# Fitting a nanobody to a DUF2288 protein

The starting design is a nanobody that sits across a helix of its target, a DUF2288 domain-containing protein from Gammaproteobacteria. All three CDR loops and part of the framework meet this helix, and CDR3 reaches on to nearby strands. Every structure and outcome here is computed, with no experiment to confirm it.

Target sequence: MTIDNDDTLSIHDKINRETARIPWAELATHFAAGHLITVSSELDLIDVAQALAKDNTAHFQAWIGSGQVMSTSDSQAIEWQADNKELWAVVIKPWILVQPVK

Starting nanobody: QVQLQESGGGLVQAGGSLRLSCAASGTTDSSDVMGWYRQAPGKEREFVAAIDDEDVTIYADSVKGRFTISRDNAKNTVYLQMNSLKPEDTAVYYCAVIKVDIGDISAQRYWGQGTQVTVSS

In silico complex, binder last:
């Protein structure tokens, strides 16, 4: 009898496995559609994605209030397009959460 | 239509403590986020701490463990307890009421006049 490893993964672990390192060129159309969310380097991208997936409005409200989570700005897009910046990205439909690769 | 009045700033030696207060009035809502920002001379205003209507608290990394935000909803007042103060904490501290729209990931911030905190070495 084999254990299906997908059955043993927490939501956090599943999101972590689905997080991808993506160059800006592949995200630009999603930015133009208004679906990109920038996550501050002070936060764990996976924790923010998990909170969004679980509809944890209290934490999301506080993060938006602090500015640590924000709609990706035009100035960020300009900066990242210049170098085709690589970003960590995770999809929580309709949103794509991004965080710059250090 | 939001009016904010900070108090409690001053001069303190490194390692000391201060407690800031901010009373909010006008068109505030119990669901608003309240917070503190600071601005040192020649620098951009930076986030310090925030608290929402369910008492979820967020802190900048530079102040975690030293600062505590709290509020008194009956008085529509937010507090910032600042312990173990360092010279780099020297700044004008601004209270903010932050009206968050989760649906479009946006916030509108309303600012107080600020209160000076100076930490001497």
């Amino acid at each position: 009898m084999t254990i299906d490893n997908d059955d043993t993964l927490s939501i956090h672990d599943k999101i972590n496995r689905e997080t991808a390192r993506i160059p800006w060129a592949e995200l630009a159309t999603h930015f133009a559609a208004g679906h990109l969310i920038t996550v501050s380097s002070e936060l764990d991208l996976i924790d923010v994605a998990q909170a969004l997936a679980k509809d944890n409005t209290a934490h999301f409200q506080a993060w938006i209030g602090s500015g640590q989570v924000m709609s990706t700005s035009d100035s960020q897009a300009i900066e990242w397009q210049a170098d085709n910046k690589e970003l960590w990205a995770v999809v929580i439909k309709p949103w794509i959460l991004v965080q710059p690769v250090k | 239509q939001v009016q904010l009045q900070e108090s409690g700033g001053g001069l303190v030696q490194a390692g000391g403590s201060l407690r800031l207060s901010c009373a909010a009035s006008g068109t505030t809502d119990s669901s608003d986020v309240m917070g503190w920002y600071r601005q040192a001379p020649g620098k951009e205003r930076e986030f310090v701490a925030a608290i929402d209507d369910e008492d979820v608290t967020i802190y900048a990394d530079s102040v975690k463990g030293r600062f505590t935000i709290s509020r008194d909803n009956a008085k529509n007042t937010v507090y910032l307890q600042m312990n173990s103060l360092k010279p780099e904490d020297t700044a004008v501290y601004y209270c903010a009421v932050i009206k968050v729209d989760i649906g479009d990931i946006s916030a509108q911030r309303y600012w107080g006049q600020g209160t000076q905190v100076t930490v001497s070495s």

Numbering runs sequentially along each chain and follows no antibody scheme. The binder's CDR1 meets target Q61, its CDR2 covers target A58, H59, A62 and W63, and its CDR3 lies over a surface that includes target I64 and G65. Each variant is made from, and compared with, the working design, meaning the best one so far.

## CDR3 and the end of the target helix

What do S106R and A107M do in CDR3?

Predicted affinity falls sharply, and the starting design stays. Binder S106 and A107 only graze target I64, and the variant cannot be placed reliably on the target. Two much longer side chains may crowd this edge, though neither can be blamed alone.

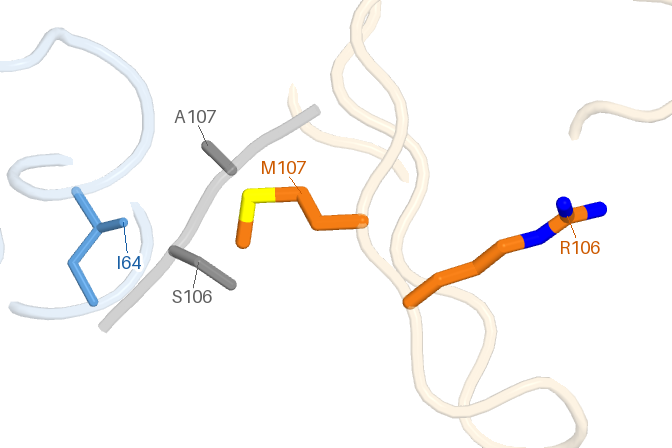
S106R and A107M near target I64, overlaid on the earlier pose, with old side chains gray, new ones orange and target residues blue. Each close-up shows one of several predicted models, with close polar atoms joined by dashes; the discussion ignores those that don't recur across predictions.

How does D53N fare together with I98Q?

The pair underperforms badly in silico and is dropped. Binder D53 only brushes target Q61, while binder I98 rests against target G65. The variant has no dependable pose, but a glycine leaves the helix surface open to close packing, which plausibly suits isoleucine better than polar glutamine.

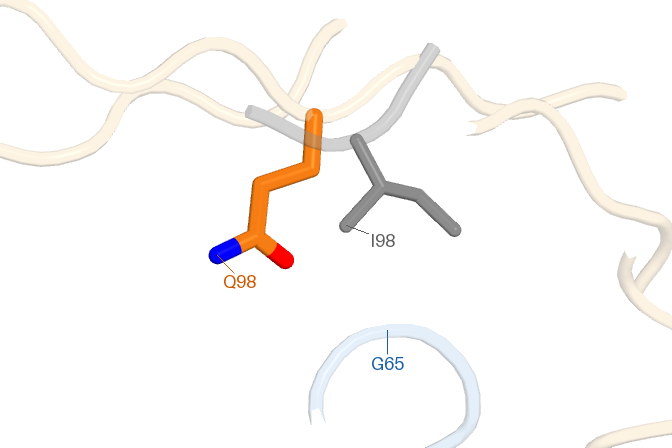
I98Q beside target G65, overlaid on the earlier pose.

What follows from G103V and R109N?

The modelled interaction gets weaker, so neither is kept. Binder position 103 skims target W95 as either glycine or valine. Binder R109 hydrogen-bonds to the backbone of target G65, whereas N109 makes no lasting contact, probably because asparagine is too short to reach the end of the helix.

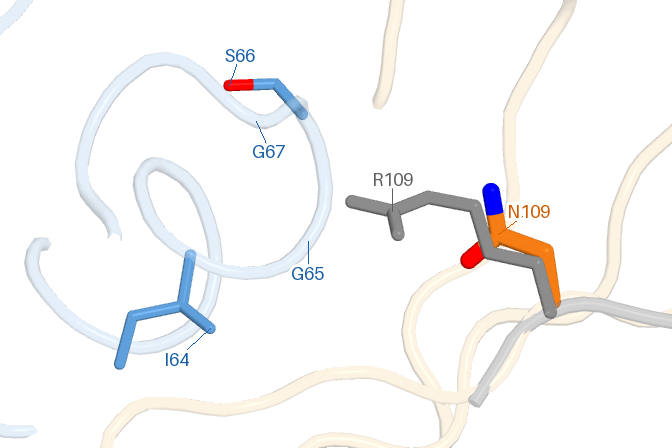
R109N with target I64, G65, S66 and G67.

## CDR2 and CDR3 along the helix face

Does D52N, on its own, change anything?

Predicted affinity rises, and this variant becomes the working design. Binder D52 hardly engages target A58, Q61 and A62, but N52 hydrogen-bonds to the backbone of A58 and to Q61. Asparagine is about the size of aspartate, yet it is neutral and can donate hydrogen bonds, which likely suits a backbone carbonyl better than a carboxylate does.

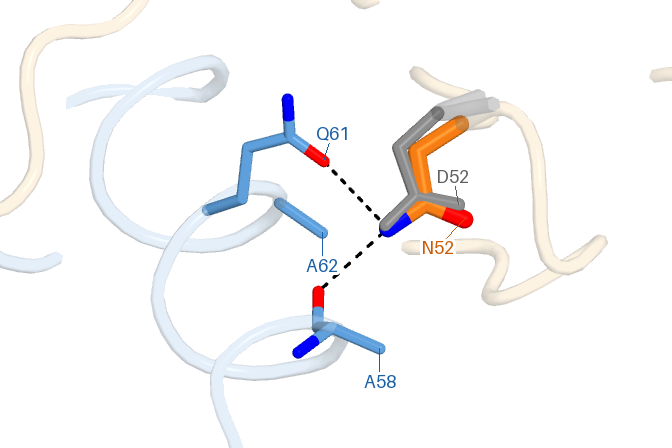
D52N with target A58, Q61 and A62.

What happens with V56R and V100L?

Together they are predicted to destabilize the complex severely, and both are discarded. Binder V56 lies against target A58, H59 and A62, and binder V100 against target Q61 and I64. No trustworthy pose emerges afterward, so it is only an inference that these sites lack room for a long, charged arginine or a bulkier leucine.

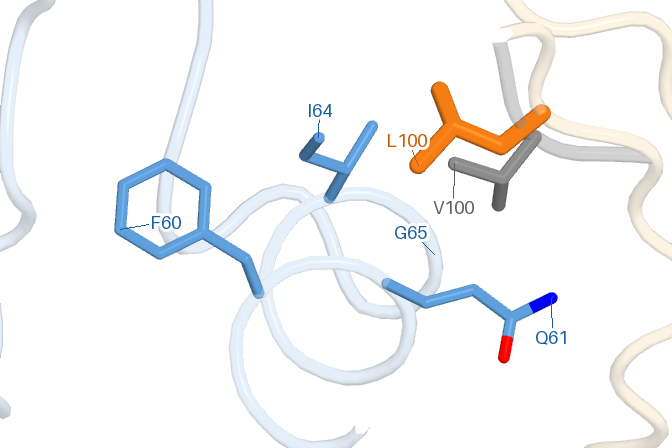
V100L with target F60, Q61, I64 and G65, overlaid on the earlier pose.

And D53S with T57A, both in CDR2?

Predicted affinity holds about level, and the working design stands. Binder position 53 gives up a faint touch on target Q61, and binder position 57 has no stable contact before or after. Both side chains seem peripheral.

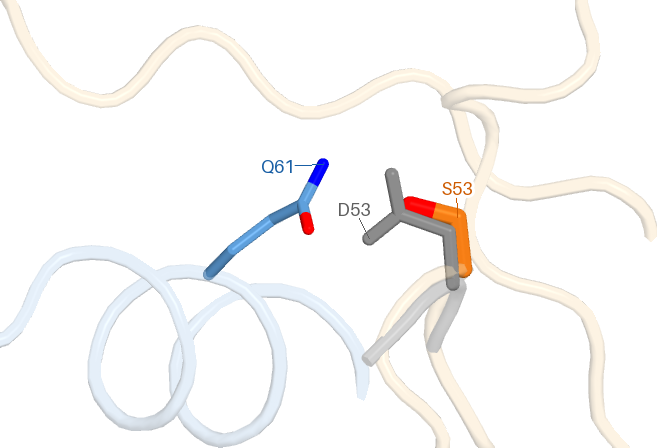
D53S near target Q61.

How do I102Y and G103S affect CDR3?

They are predicted to weaken binding and are left behind. Binder I102 leans on target T57 and Q61; the tyrosine keeps T57 but trades Q61 for F60. Binder S103, like the glycine, scarcely reaches target W95. The ring may fit the helix less well, or the loop may miss the flexibility of glycine.

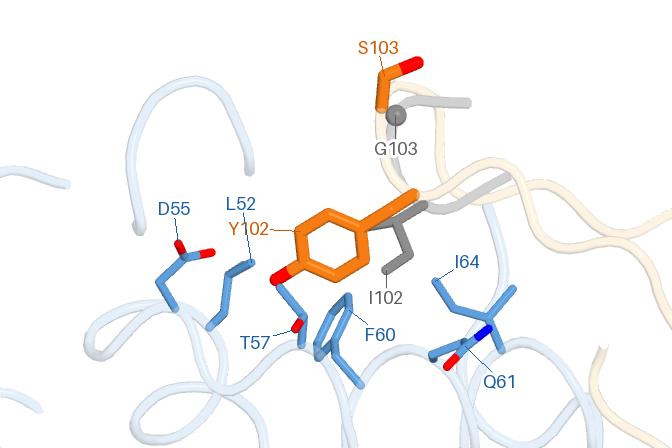
I102Y and G103S with target L52, D55, T57, F60, Q61 and I64.

What about I102S, paired with Y59P?

The modelled interaction gets much weaker, and the pair is set aside. Binder S102 loses the isoleucine's hold on target T57 and Q61 and merely brushes I64. Binder P59 loses the tyrosine's light contact with target Q68. Lost nonpolar packing could be responsible, as could proline, which restricts the backbone and removes its amide hydrogen.

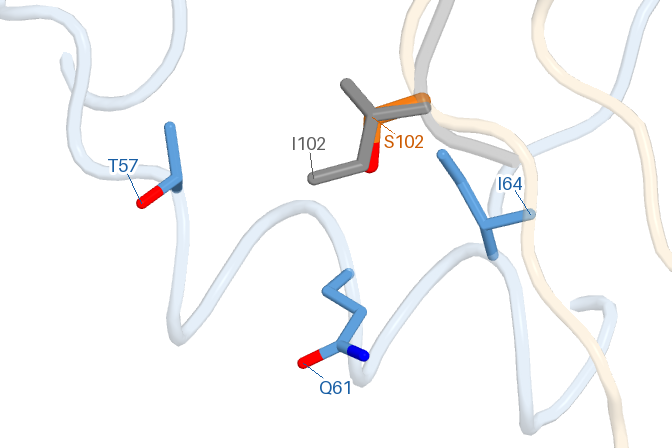
I102S with target T57, Q61 and I64.

What does the single mutation N52S do?

Predicted affinity falls, so N52 remains. Serine forfeits the hydrogen bonds to target A58 and Q61 and only grazes A58 and A62, while binder V56 also loses its contact with target A62. Being neutral and polar is apparently not enough here: the amide's reach seems to matter too.

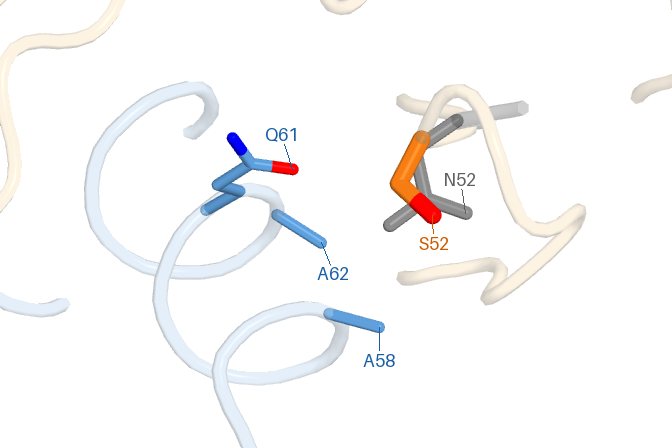
N52S with target A58, Q61 and A62.

How does the design respond to V56F and V100Q?

It underperforms by a wide margin in silico, and both valines stay. Their contacts along the target helix, from A58 to I64, give way to an uncertain pose. Both variants that enlarge these two binder residues fare poorly, which suggests a tight fit at one or both, although neither position is changed alone.

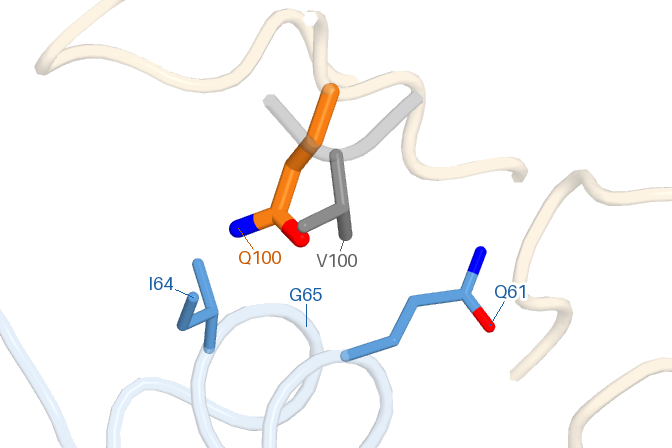
V100Q with target Q61, I64 and G65, overlaid on the earlier pose.

What comes of two histidines, I102H and R109H?

A steep fall in predicted affinity rules them out. In the working design, binder I102 covers target T57 and Q61, and binder R109 hydrogen-bonds to the backbone of target I64 and G65. The variant's placement is unreliable, but histidine is more polar than isoleucine and shorter than arginine, so it may serve neither role.

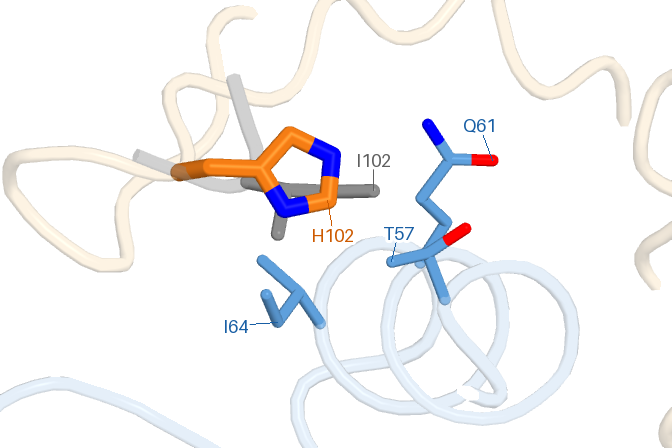
I102H with target T57, Q61 and I64.

Where do S31N and I58V lead?

This variant outperforms the working design in silico and replaces it. Binder position 31 keeps its backbone hydrogen bond to target Q61. Binder I58 touches target A62, W63 and S66, whereas the smaller V58 retains only A62, and binder I105 loses contact with target W95. These contacts do not explain the gain, and neither mutation can claim it alone.

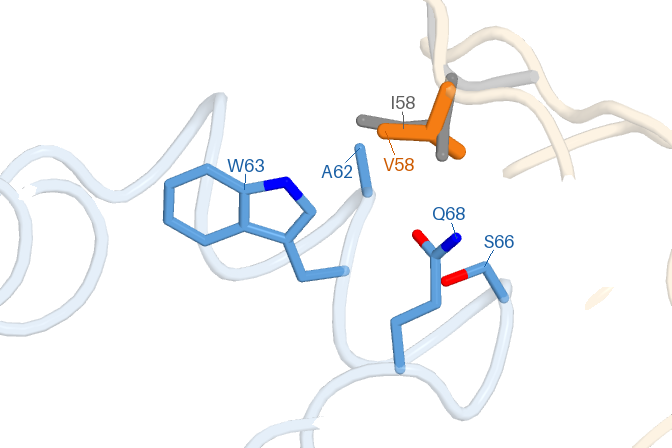
I58V with target A62, W63, S66 and Q68.

## The hydrophobic patch between helix and strands

What is the effect of I105M with R109Y?

The pair is predicted to destabilize the complex and is not adopted. Binder I105 contacts target I37, I64, M70 and S71; methionine keeps I37 and I64 but exchanges the others for F60 and W95. Binder Y109 still hydrogen-bonds to the backbone of target G65. The cost may lie in methionine's flexibility or in losing arginine's charge near the helix end.

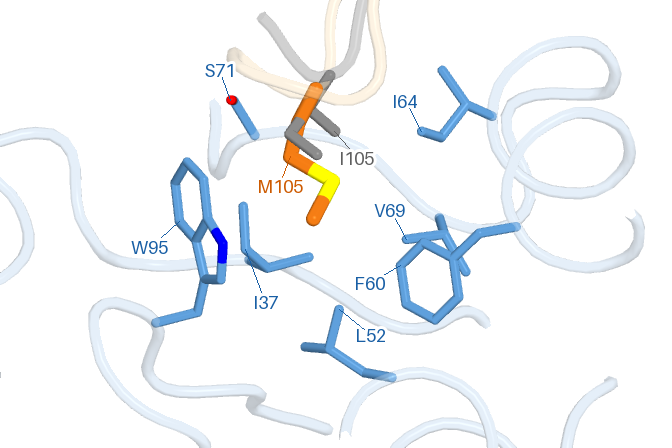
I105M with target I37, L52, F60, I64, V69, S71 and W95.

What is the effect of I105W with Y59F?

The modelled interaction gets stronger, and both mutations join the working design. Binder W105 keeps target I37, I64 and S71, gives up M70, and adds L52, F60, V69 and W95. Binder I102 also gains target I64, while binder F59 preserves the backbone hydrogen bond that Y59 now makes to target Q68. A broad, rigid indole filling this largely nonpolar patch is the likeliest explanation, though the two mutations are not separated.

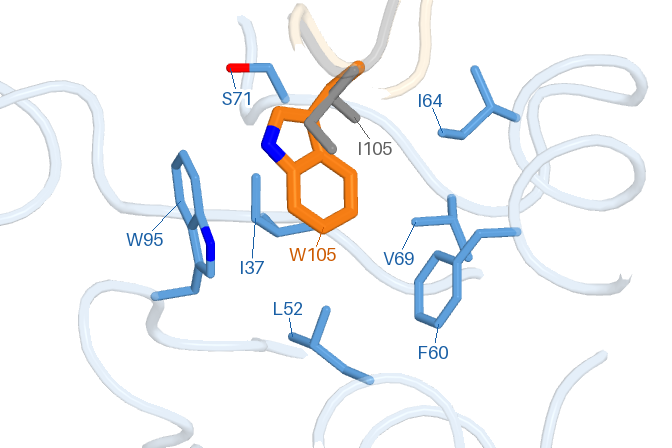
I105W with target I37, L52, F60, I64, V69, S71 and W95.

## The helix and its flanks

How do V33T and V58S turn out?

They are predicted to weaken binding greatly, so the valines are retained. Binder V33 sits against target Q61 and binder V58 against target A62, and the variant finds no convincing pose. Both mutations put a hydroxyl where a nonpolar group meets the helix, which may be costly without a hydrogen-bond partner.

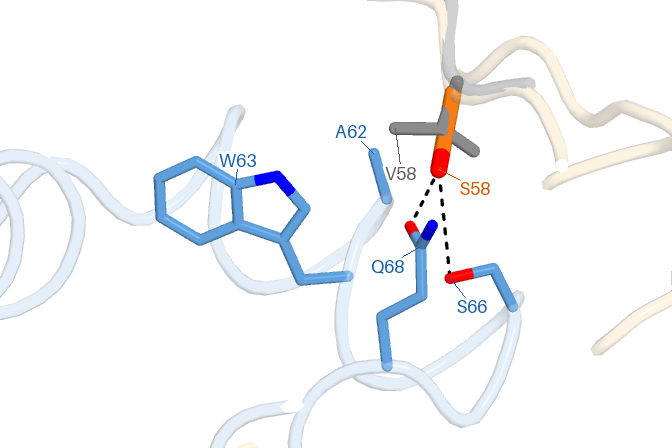
V58S with target A62, W63, S66 and Q68.

What if I98V is combined with W105M?

Predicted affinity falls, and the working design is unchanged. Binder V98 still meets target G65, but binder M105 loses target L52, V69 and S71, and binder I102 loses target I64. New hydrogen bonds from binder Y37 and R109 to the backbone of target S66 and I64, respectively, do not make up the difference, nor does binder F47 reaching target Q68. Poorer filling of the hydrophobic patch is a plausible cause.

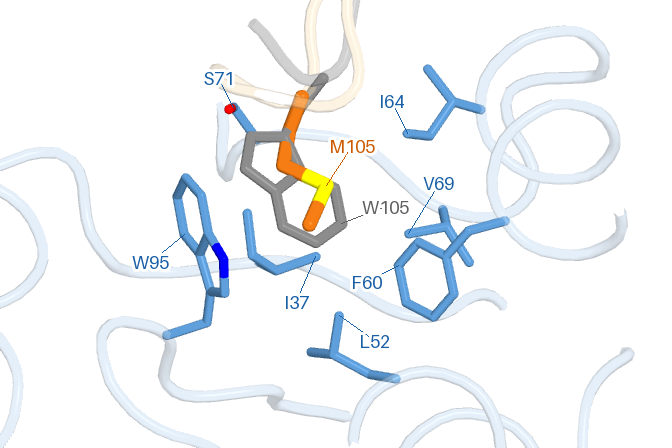
W105M with target I37, L52, F60, I64, V69, S71 and W95.

Does S106T make a difference?

The modelled interaction stays about as strong, and S106 is kept. Either binder residue only skims target I64, so the added methyl group seems to find little to do.

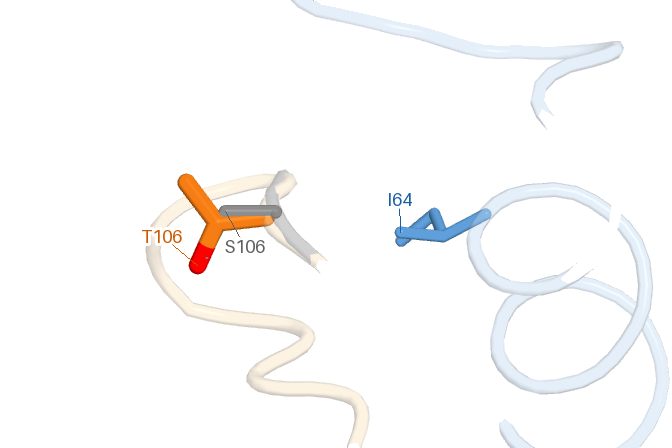
S106T near target I64.

How does N31T play out in CDR1?

It performs about equally in silico, leaving N31 in place. The backbone hydrogen bond to target Q61 persists with serine, asparagine or threonine at this binder position, as expected of a main-chain contact.

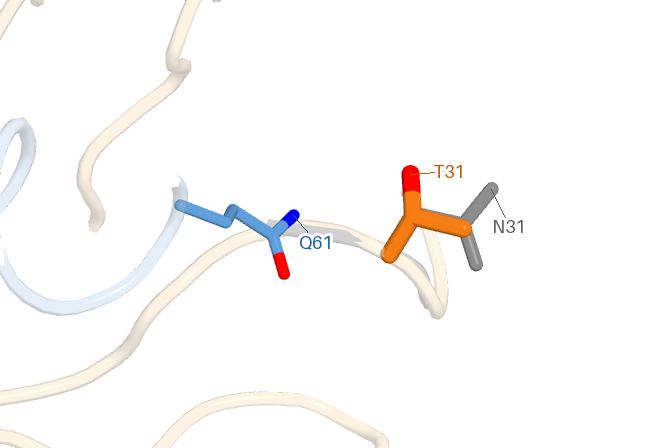
N31T near target Q61.

## The interface as a whole

The best design carries S31N, D52N, I58V, Y59F and I105W. It far outperforms the starting design in silico, and its interface is predicted with confidence.

Final nanobody: QVQLQESGGGLVQAGGSLRLSCAASGTTDSNDVMGWYRQAPGKEREFVAAINDEDVTVFADSVKGRFTISRDNAKNTVYLQMNSLKPEDTAVYYCAVIKVDIGDWSAQRYWGQGTQVTVSS

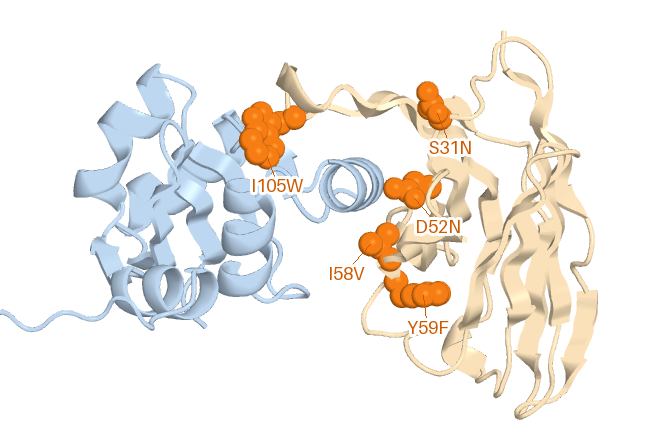
The final complex, with the target pale blue, the binder pale orange and side chains that differ from the start as orange spheres.

What does this target want from a binder?

The predictions favor an amide at binder position 52, where asparagine hydrogen-bonds to target A58 and Q61 and outperforms both aspartate and serine in single mutations. They also favor a large aromatic at binder position 105, spanning the patch around target I37, F60, I64 and W95, although that evidence comes from paired mutations.

Along the helix, the favored designs keep compact nonpolar side chains: valine at binder positions 33, 56, 58 and 100, and isoleucine at 98 and 102. Binder Y37 and the long R109 hydrogen-bond to the backbone of target G65, while binder positions 31 and 59 contribute through backbone bonds. Binder positions 31, 53, 57 and 106 tolerate the small replacements serine, alanine or threonine where these are tried.

The predictions disfavor variants that enlarge binder positions 56 and 100, put long side chains at 106 and 107, make the nonpolar helix contacts polar, replace R109, or carry proline at 59 or methionine at 105. Each of these warnings rests on mutations made in pairs, so it applies most firmly to the combinations tested.